Researcher: The target is ureidoglycolate hydrolase from Bacillota, possibly just one domain of it. Its sequence is: MKKIKVEQLTKEAFAEFGEVLSYEGREDCGAKGSHTWYPQVVVRDTPTSINLMEVFRKPFTVKKFEAHDHTEENLFAMTGGIIVPFAPAGKPDPDKVRAFYIPKGMGISCKPGVWHWAPNTLDDSVHCLVIFKNNTSHEDIYFDELPEEIGLEL
The starting minibinder, 66 residues long, is: QSSLVASYAYRLERYSGEPEILESMIRYALSEDEPEYREGIREAVSRSGSEAVKETYRRAAAELLQ

Predicted complex (target, then binder):
């Protein structure tokens, strides 16, 4: 079984798949002594749904992928860090699969057409938010598979 | 070039033998308000070697863009 190392999430490493959604490099517009405020991390102008997901720890492998063509997908790690595999849009290429650790309190914006799959976790479970164009899971979802499983090494 | 065009090109190839899926995805792209979807599906169709794909696109475009 081919194995790949789970990468730390950086803007540079993730750039081919999308954007890192975090406070890093952004101006804090909060109130000193009370809270931080990082406005406009994502701005959307289409009908949009916010979806809740609880992910459970499973074998650290990937074979199946999903993708959406008509929306970016925002995924936030709410209650713990998560591990997510990605591949560039087009025919799934086993040699271009990468995986990232998304820390608690951060997220990503996945470009249209980019392959991804349900998160994994080192905890028993983690709650996530998924935000994309309304009805995406019914109208704009495509599945494919790698020829063989790829192992994800921490 | 773009992730969207690469995605459309792969889907057109993969579903070129499945006329219902092919027509649905082409019509969805042509019906979007944002021009990038119409431009992207047109570009992906131009790269296709499938006459079924090109004919489906021509029929859908004639109905939806005129």
């Amino acid at each position: 079984m081919k194995k790949i190392k789970v990468e730390q999430l950086t803007k540079e490493a993730f750039a081919e798949f999308g954007e890192v959604l975090s406070y890093e490099g952004r101006e804090d517009c909060g109130a000193k002594g009370s809270h931080t405020w990082y406005p406009q991390v994502v701005v959307r102008d289409t009908p949009t749904s916010i979806n809740l997901m609880e992910v459970f720890r499973k074998p650290f492998t990937v074979k199946k992928f999903e993708a959406h063509d008509h929306t970016e997908e925002n995924l936030f790690a709410m209650t713990g860090g998560i591990i997510v595999p990605f591949a560039p849009a087009g025919k799934p290429d086993p040699d271009k699969v990468r995986a990232f650790y998304i820390p608690k309190g951060m997220g990503i914006s996945c470009k249209p057409g980019v392959w991804h799959w349900a998160p994994n976790t080192l905890d028993d479970s983690v709650h996530c938010l998924v935000i994309f164009k309304n009805n995406t899971s019914h109208e704009d979802i495509y599945f494919d598979e790698l020829p063989e499983e790829i192992g994800l090494e921490l | 070039q773009s992730s969207l065009v690469a995605s459309y090109a792969y889907r057109l190839e993969r579903y070129s033998g499945e006329p219902e899926i092919l027509e649905s995805m082409i019509r969805y792209a042509l019906s979007e308000d944002e021009p990038e979807y119409r431009e992207g599906i047109r570009e992906a169709v131009s790269r296709s070697g499938s006459e079924a794909v090109k004919e489906t696109y021509r029929r859908a475009a004639a109905e939806l863009l005129q």
How does it sit on the target?

Modeller: Its first helix does most of the work. Binder Y10 lies against target G90, K91, P92, W115 and D144, and also hydrogen-bonds to D144. Binder R11 and R14 form salt bridges with target D69 and D144, while S7 hydrogen-bonds to D69 and Y8 to H70. Further along, binder Y28 and E32 reach target H70 and K133, and Y37 leans on H70. One blemish is binder E34, which sits near target D45, a like charge. All of this, structures and outcomes alike, is computed from models and interface scoring; nothing here has been measured at the bench.

Researcher: Take M to Y at position 25, on the second helix. The methionine only grazes target Y142.

Modeller: This design is predicted to bind more tightly than the starting one, so it becomes the parent. Y25 hydrogen-bonds to target D69 and rests against Y142. Nearby, binder Y8 now also contacts H70, though Y15 loses its contact with Y142 and Y28 its hydrogen bond to K133. A likely reason is that tyrosine adds both an aromatic ring and a polar group where methionine offers neither.

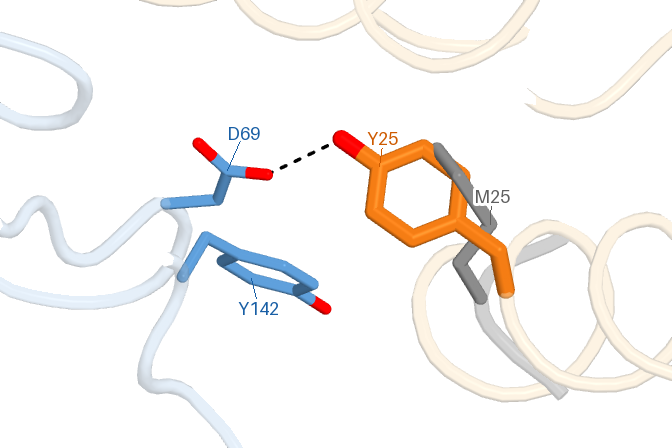
Close-up of M to Y at position 25, with the old side chain in gray, the new one in orange and the target's D69 and Y142 in blue. In every panel, a dashed line is a polar contact in that particular model; a bond that most other predictions lack is treated as absent in the text.

Researcher: Next is Y to F at position 10, in the middle of the first helix. That removes only the hydroxyl.

Modeller: It is expected to be a much weaker binder, and the parent stays. F10 still packs against target G90, K91, P92 and W115, but the hydrogen bond to D144 is gone. Since the ring contacts survive, the lost polar interaction probably accounts for much of the drop.

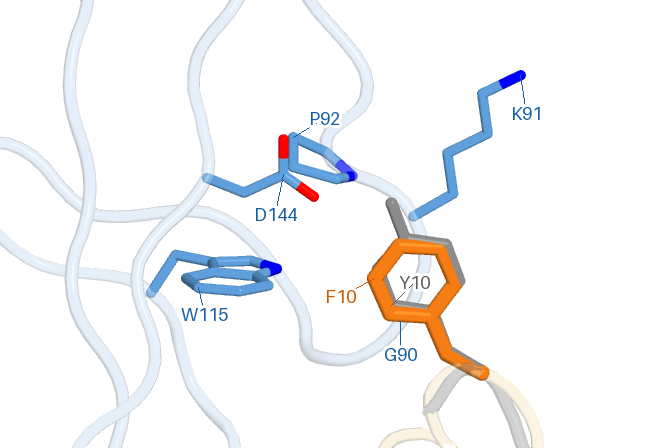
Close-up of Y to F at position 10, with the target's G90, K91, P92, W115 and D144.

Researcher: What about E to R at position 36, on the third helix? The glutamate has no steady partner on the target.

Modeller: The design is predicted to bind more tightly, and R36 is carried forward with Y25 in the new parent. The arginine forms a salt bridge with target E72. The glutamate carried the same charge as E72, so reversing it plausibly turns an unhelpful neighbour into a partner.

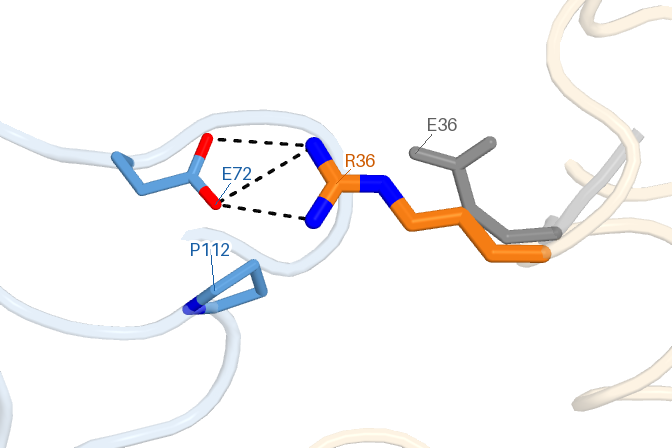
Close-up of E to R at position 36, with the target's E72 and P112.

Researcher: Back to position 10, this time with Y to L.

Modeller: Predicted binding is far weaker, so the parent is unchanged. The tyrosine it replaces packs on target G90, K91, P92 and W115 and hydrogen-bonds to D144. With leucine, the model gives no pose reliable enough to read contacts from. Leucine is greasy, but it has neither the aromatic ring nor the hydroxyl, which probably matters here.

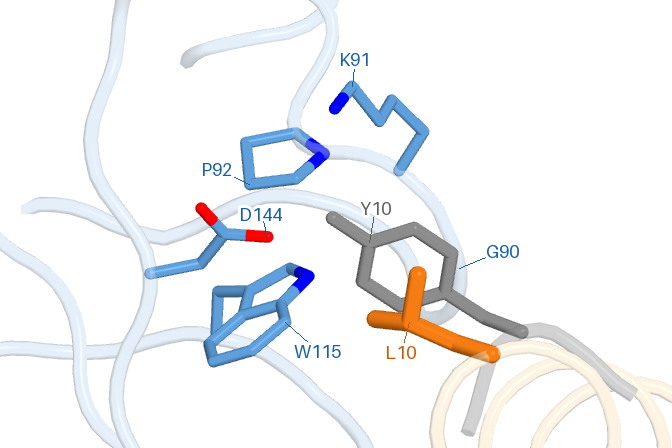
Close-up of Y to L at position 10, with the target's G90, K91, P92, W115 and D144.

Researcher: Consider L to A at position 4, near the start of the first helix, where the leucine rests against target D69.

Modeller: This one is expected to be a weaker binder, though not drastically so, and it is set aside. A4 has only a marginal contact with target P112. Binder R11 and Y37 pick up contacts with D69 and P112, while Y8 lets go of D69. The smaller side chain probably leaves part of the surface uncovered, and the neighbours don't fully make up for it.

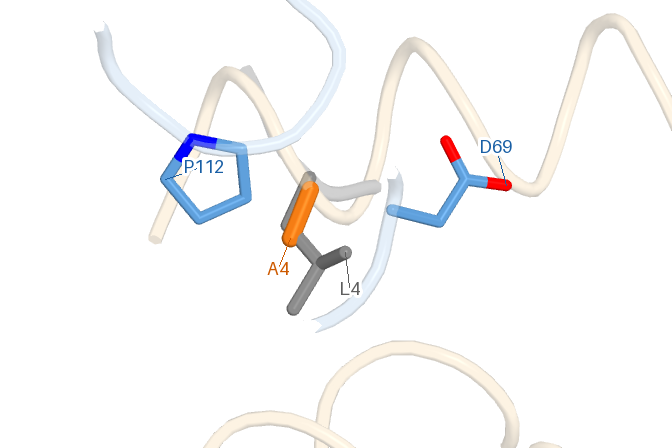
Close-up of L to A at position 4, with the target's D69 and P112.

Researcher: And A to Q at position 6, which sits against target A89?

Modeller: No real change in binding is predicted, so the parent stays. Q6 keeps the contact with A89 and adds no other. The longer polar side chain seems to be tolerated without finding a partner.

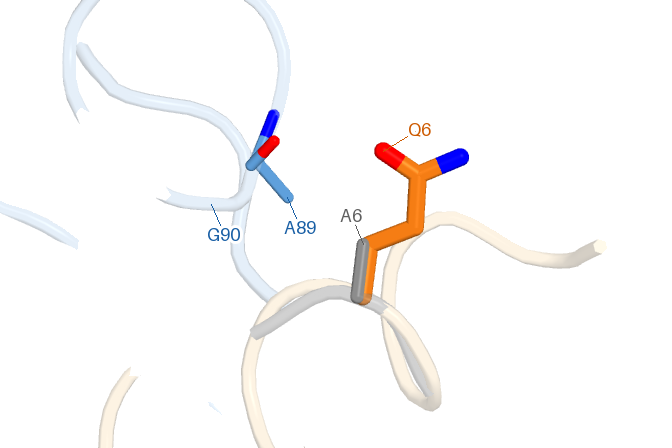
Close-up of A to Q at position 6, with the target's A89 and G90.

Researcher: Now Y to I at position 8. The tyrosine touches target D69 and H70 and hydrogen-bonds to H70.

Modeller: The design is predicted to bind much more weakly and isn't kept. I8 holds no lasting contact with the target, and binder L4 also loses D69. New contacts from S7 to G113 and from Y28 to K133 don't rescue it. Isoleucine can't replace the hydrogen bond or the aromatic ring, which is the likeliest reason.

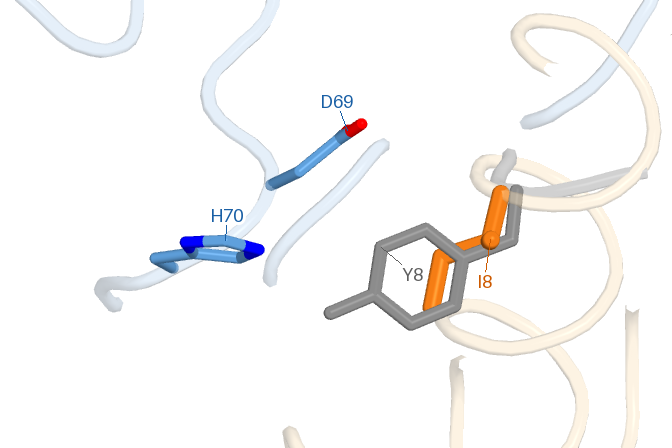
Close-up of Y to I at position 8, with the target's D69 and H70.

Researcher: Try two substitutions together: Y to R at position 8 and Y to L at position 10.

Modeller: Much weaker binding is expected, and the parent holds. No trustworthy pose emerges, so the new contacts can't be described. What is given up is clear: Y8's contacts with target D69 and H70, and Y10's with the G90 to P92 stretch, W115 and D144. Y to L at position 10 is already predicted to be very damaging by itself, so this pair says little about arginine at position 8.

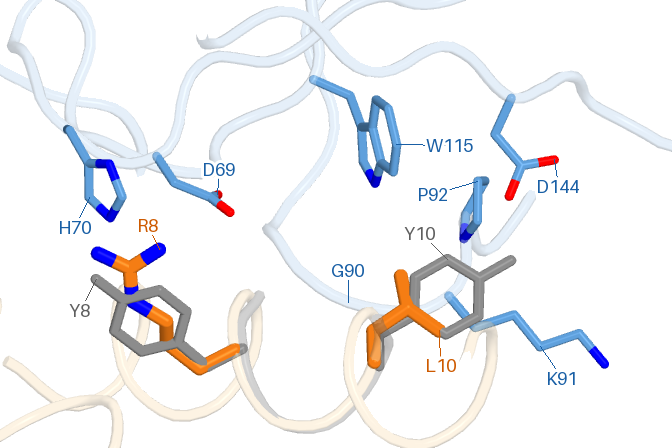
Close-up of Y to R at position 8 and Y to L at position 10, laid onto the parent's pose, with the target's D69, H70, G90, K91, P92, W115 and D144.

Researcher: S to K at position 7 puts a positive charge where the serine hydrogen-bonds to target D69. Does that help?

Modeller: No, it is predicted to bind far more weakly. K7 hydrogen-bonds to the backbone of D69 and touches D69, P112 and G113. Around it, though, binder S3 loses its hydrogen bond to the backbone of P112, L4 moves from D69 to P112, and A6 leaves A89. The lysine may simply be too large for this spot, but the contacts alone don't explain so big a drop. The parent remains as it was.

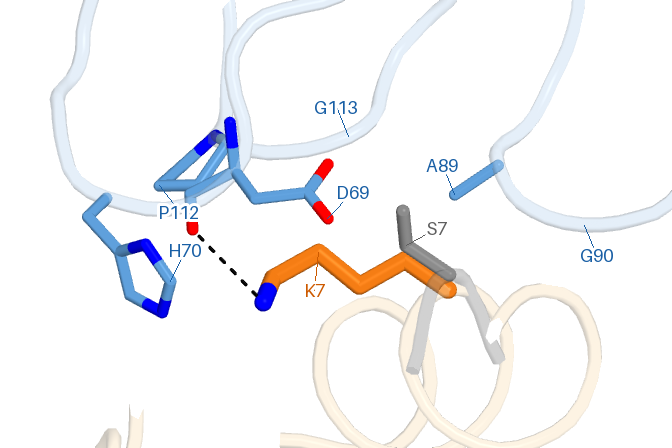
Close-up of S to K at position 7, with the target's D69, H70, A89, G90, P112 and G113.

Researcher: Another pair: Y to M at position 15, on the first helix, and E to Q at position 32, in a loop. In the parent, Y15 hardly meets target Y142, while E32 touches H70 and pairs with K133.

Modeller: Together they are predicted to bind more tightly, and both join the parent. M15 settles against target Y142. Q32 stays on H70 but gives up the salt bridge with K133. Binder L4 and Y8 also lose D69, and A6 loses A89, so the gain comes despite several lost contacts. The better fit of methionine on Y142 may contribute, but the two substitutions aren't separated, so neither can claim the credit.

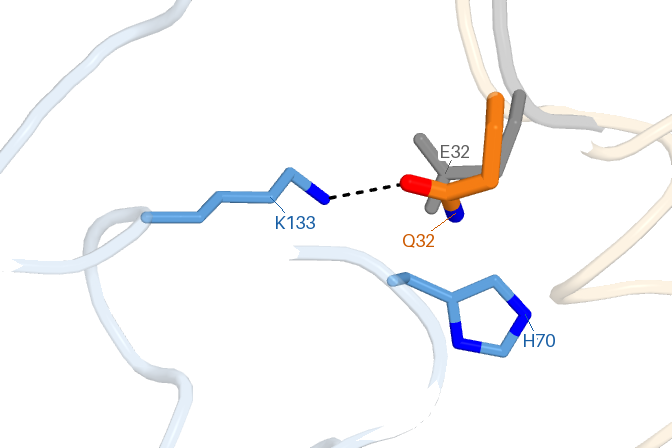
Close-up of E to Q at position 32, with the target's H70 and K133.

Researcher: Does the new parent change the answer for Y to F at position 10? Here the tyrosine packs on target D144 as well as hydrogen-bonding to it.

Modeller: It doesn't: binding is again predicted to be much weaker, and the substitution is dropped. This time the model offers no dependable pose for F10. The result still fits the earlier inference that the hydroxyl's link to D144 is important.

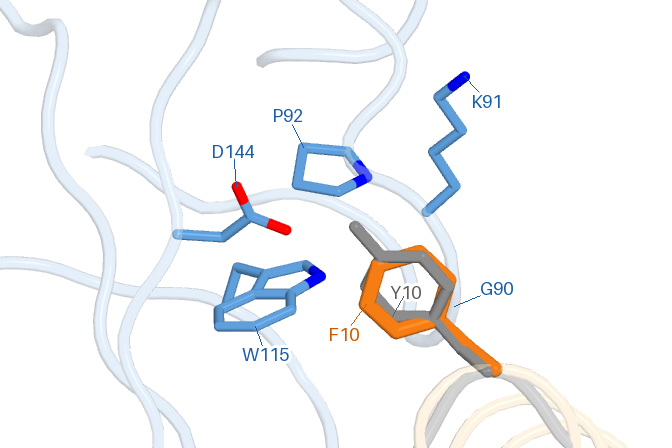
Close-up of Y to F at position 10, laid onto the parent's pose, with the target's G90, K91, P92, W115 and D144.

Researcher: How about Y to V at position 10 along with Y to N at position 28? Y28, on the second helix, contacts target H70, E139 and D140 and hydrogen-bonds to K133 and E139.

Modeller: The double substitution is expected to be a far weaker binder, and the parent stands. V10 keeps only G90 and K91, N28 just brushes H70, and binder R11 loses W115. Both new side chains are smaller and lack an aromatic ring, so lost coverage is a reasonable explanation. How much of the damage belongs to position 28 is unknown, since other losses of Y10 are predicted to be severe without it.

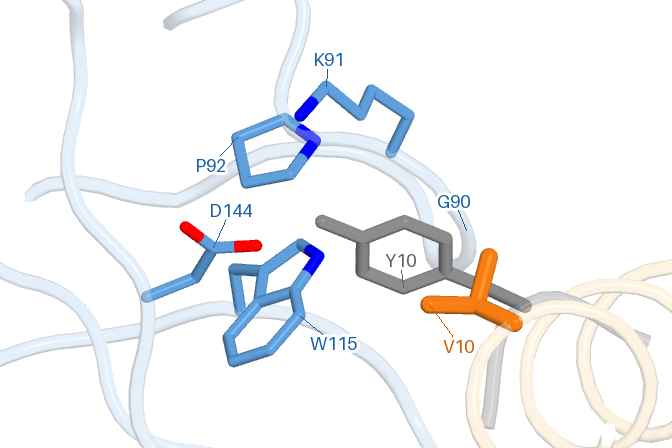
Close-up of Y to V at position 10, with the target's G90, K91, P92, W115 and D144.

Researcher: Move one residue along, to R to V at position 11. The arginine pairs with target D69 and lies against W115 and Y142.

Modeller: Predicted binding falls sharply, so R11 stays. V11 has no steady contact with the target. Binder A6 and Y8 regain A89 and D69, but that isn't enough. Valine is short and uncharged, so it probably can't replace either the salt bridge or the reach.

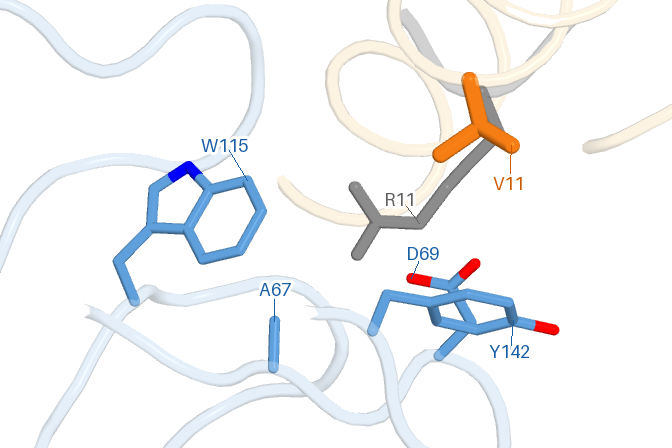
Close-up of R to V at position 11, with the target's A67, D69, W115 and Y142.

Researcher: And R to E at the same position, which keeps a charge but flips its sign?

Modeller: It too is predicted to bind much more weakly, and the parent is kept. The pose is too uncertain to read. A negative side chain near target D69 would be expected to repel it, where the arginine attracts it.

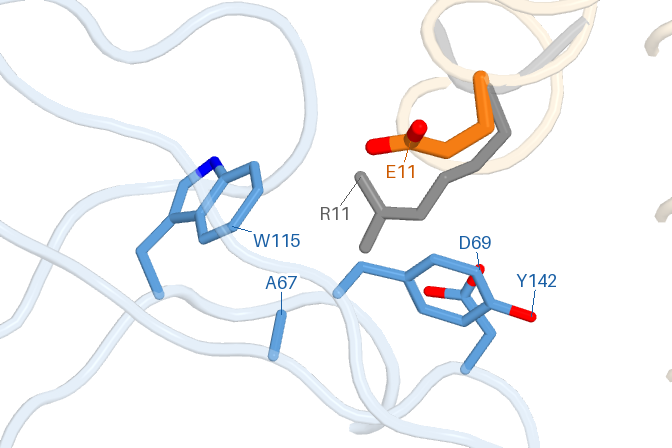
Close-up of R to E at position 11, laid onto the parent's pose, with the target's A67, D69, W115 and Y142.

Researcher: What if position 36 goes from R back to E, now that the rest of the parent has changed?

Modeller: The design is predicted to bind more weakly, so R36 remains. The salt bridge with target E72 disappears, and binder Y28 loses its hydrogen bond to E139. Binder E34 gains a salt bridge with K133 and A6 returns to A89, without making up the difference. That agrees with the charge argument from the earlier swap in the other direction.

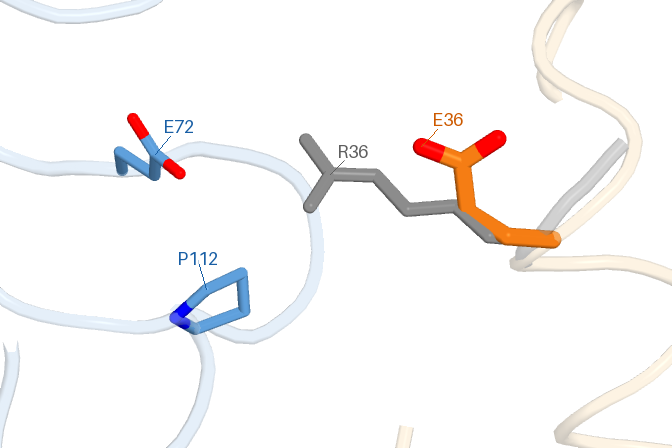
Close-up of R to E at position 36, with the target's E72 and P112.

Researcher: One more pair: S to Q at position 3 and R to V at position 11. The serine only skims target A89, K111, P112 and V114.

Modeller: This is expected to be a much weaker binder, and neither substitution is adopted. No reliable pose is available for either new side chain. Losing R11 is predicted to be very costly on its own, so the effect of glutamine at position 3 stays hidden.

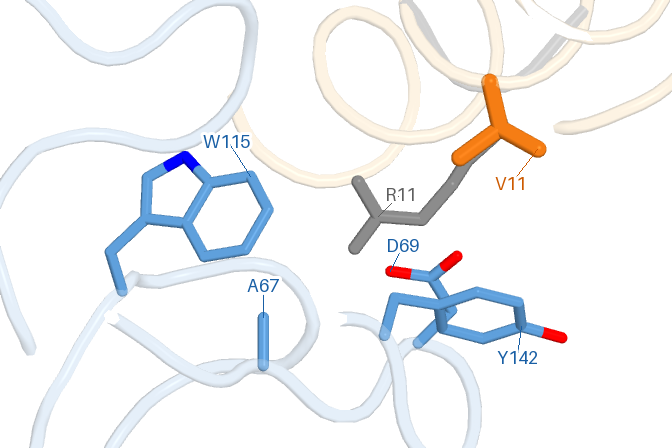
Close-up of R to V at position 11, laid onto the parent's pose, with the target's A67, D69, W115 and Y142.

Researcher: Which design is best, then?

Modeller: The parent carrying Y25, R36, M15 and Q32. It is predicted to bind much more tightly than the starting design, and its modelled interface is confident.
Best design: QSSLVASYAYRLERMSGEPEILESYIRYALSQDEPRYREGIREAVSRSGSEAVKETYRRAAAELLQ

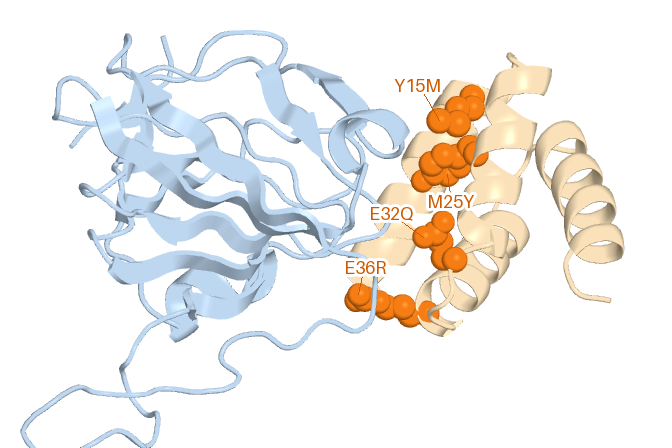
The whole complex, with the target in pale blue, the binder in pale orange and the side chains that differ from the start as orange spheres.

Researcher: So what does this target want from a binder?

Modeller: Above all, the predictions favor a first helix that keeps Y10 and R11. Position 10 needs an aromatic ring with a hydroxyl, to cover target G90 to P92 and W115 and to hydrogen-bond to D144; phenylalanine and leucine are each predicted to be poor substitutes. Position 11 needs a long, positive side chain for D69, W115 and Y142, and both valine and glutamate are expected to cost a great deal.

Tyrosine is also favored at position 8, beside H70, over isoleucine, and at position 25, where it meets D69 and Y142, over methionine. Position 7 favors a small serine over lysine, even with an acidic residue nearby. At position 36, arginine suits target E72 better than glutamate, and that holds in both directions of the swap.

Other lessons are softer. Leucine is favored over alanine at position 4, but only in an earlier parent, and its contact with D69 later disappears without harm to the overall prediction. Position 6 accepts alanine or glutamine. M15 and Q32 are favored as a pair, with their separate shares unknown. Y28 looks useful against H70, K133 and E139, but is replaced only alongside Y10. R14, paired with D144, and Y37, hydrogen-bonded to the backbone of H70 and T71, are never varied, so their value is inferred from contacts alone.

What to avoid, on these predictions, is trimming the tyrosines at positions 8 and 10, or placing negative charge on the binder opposite target D69 or E72.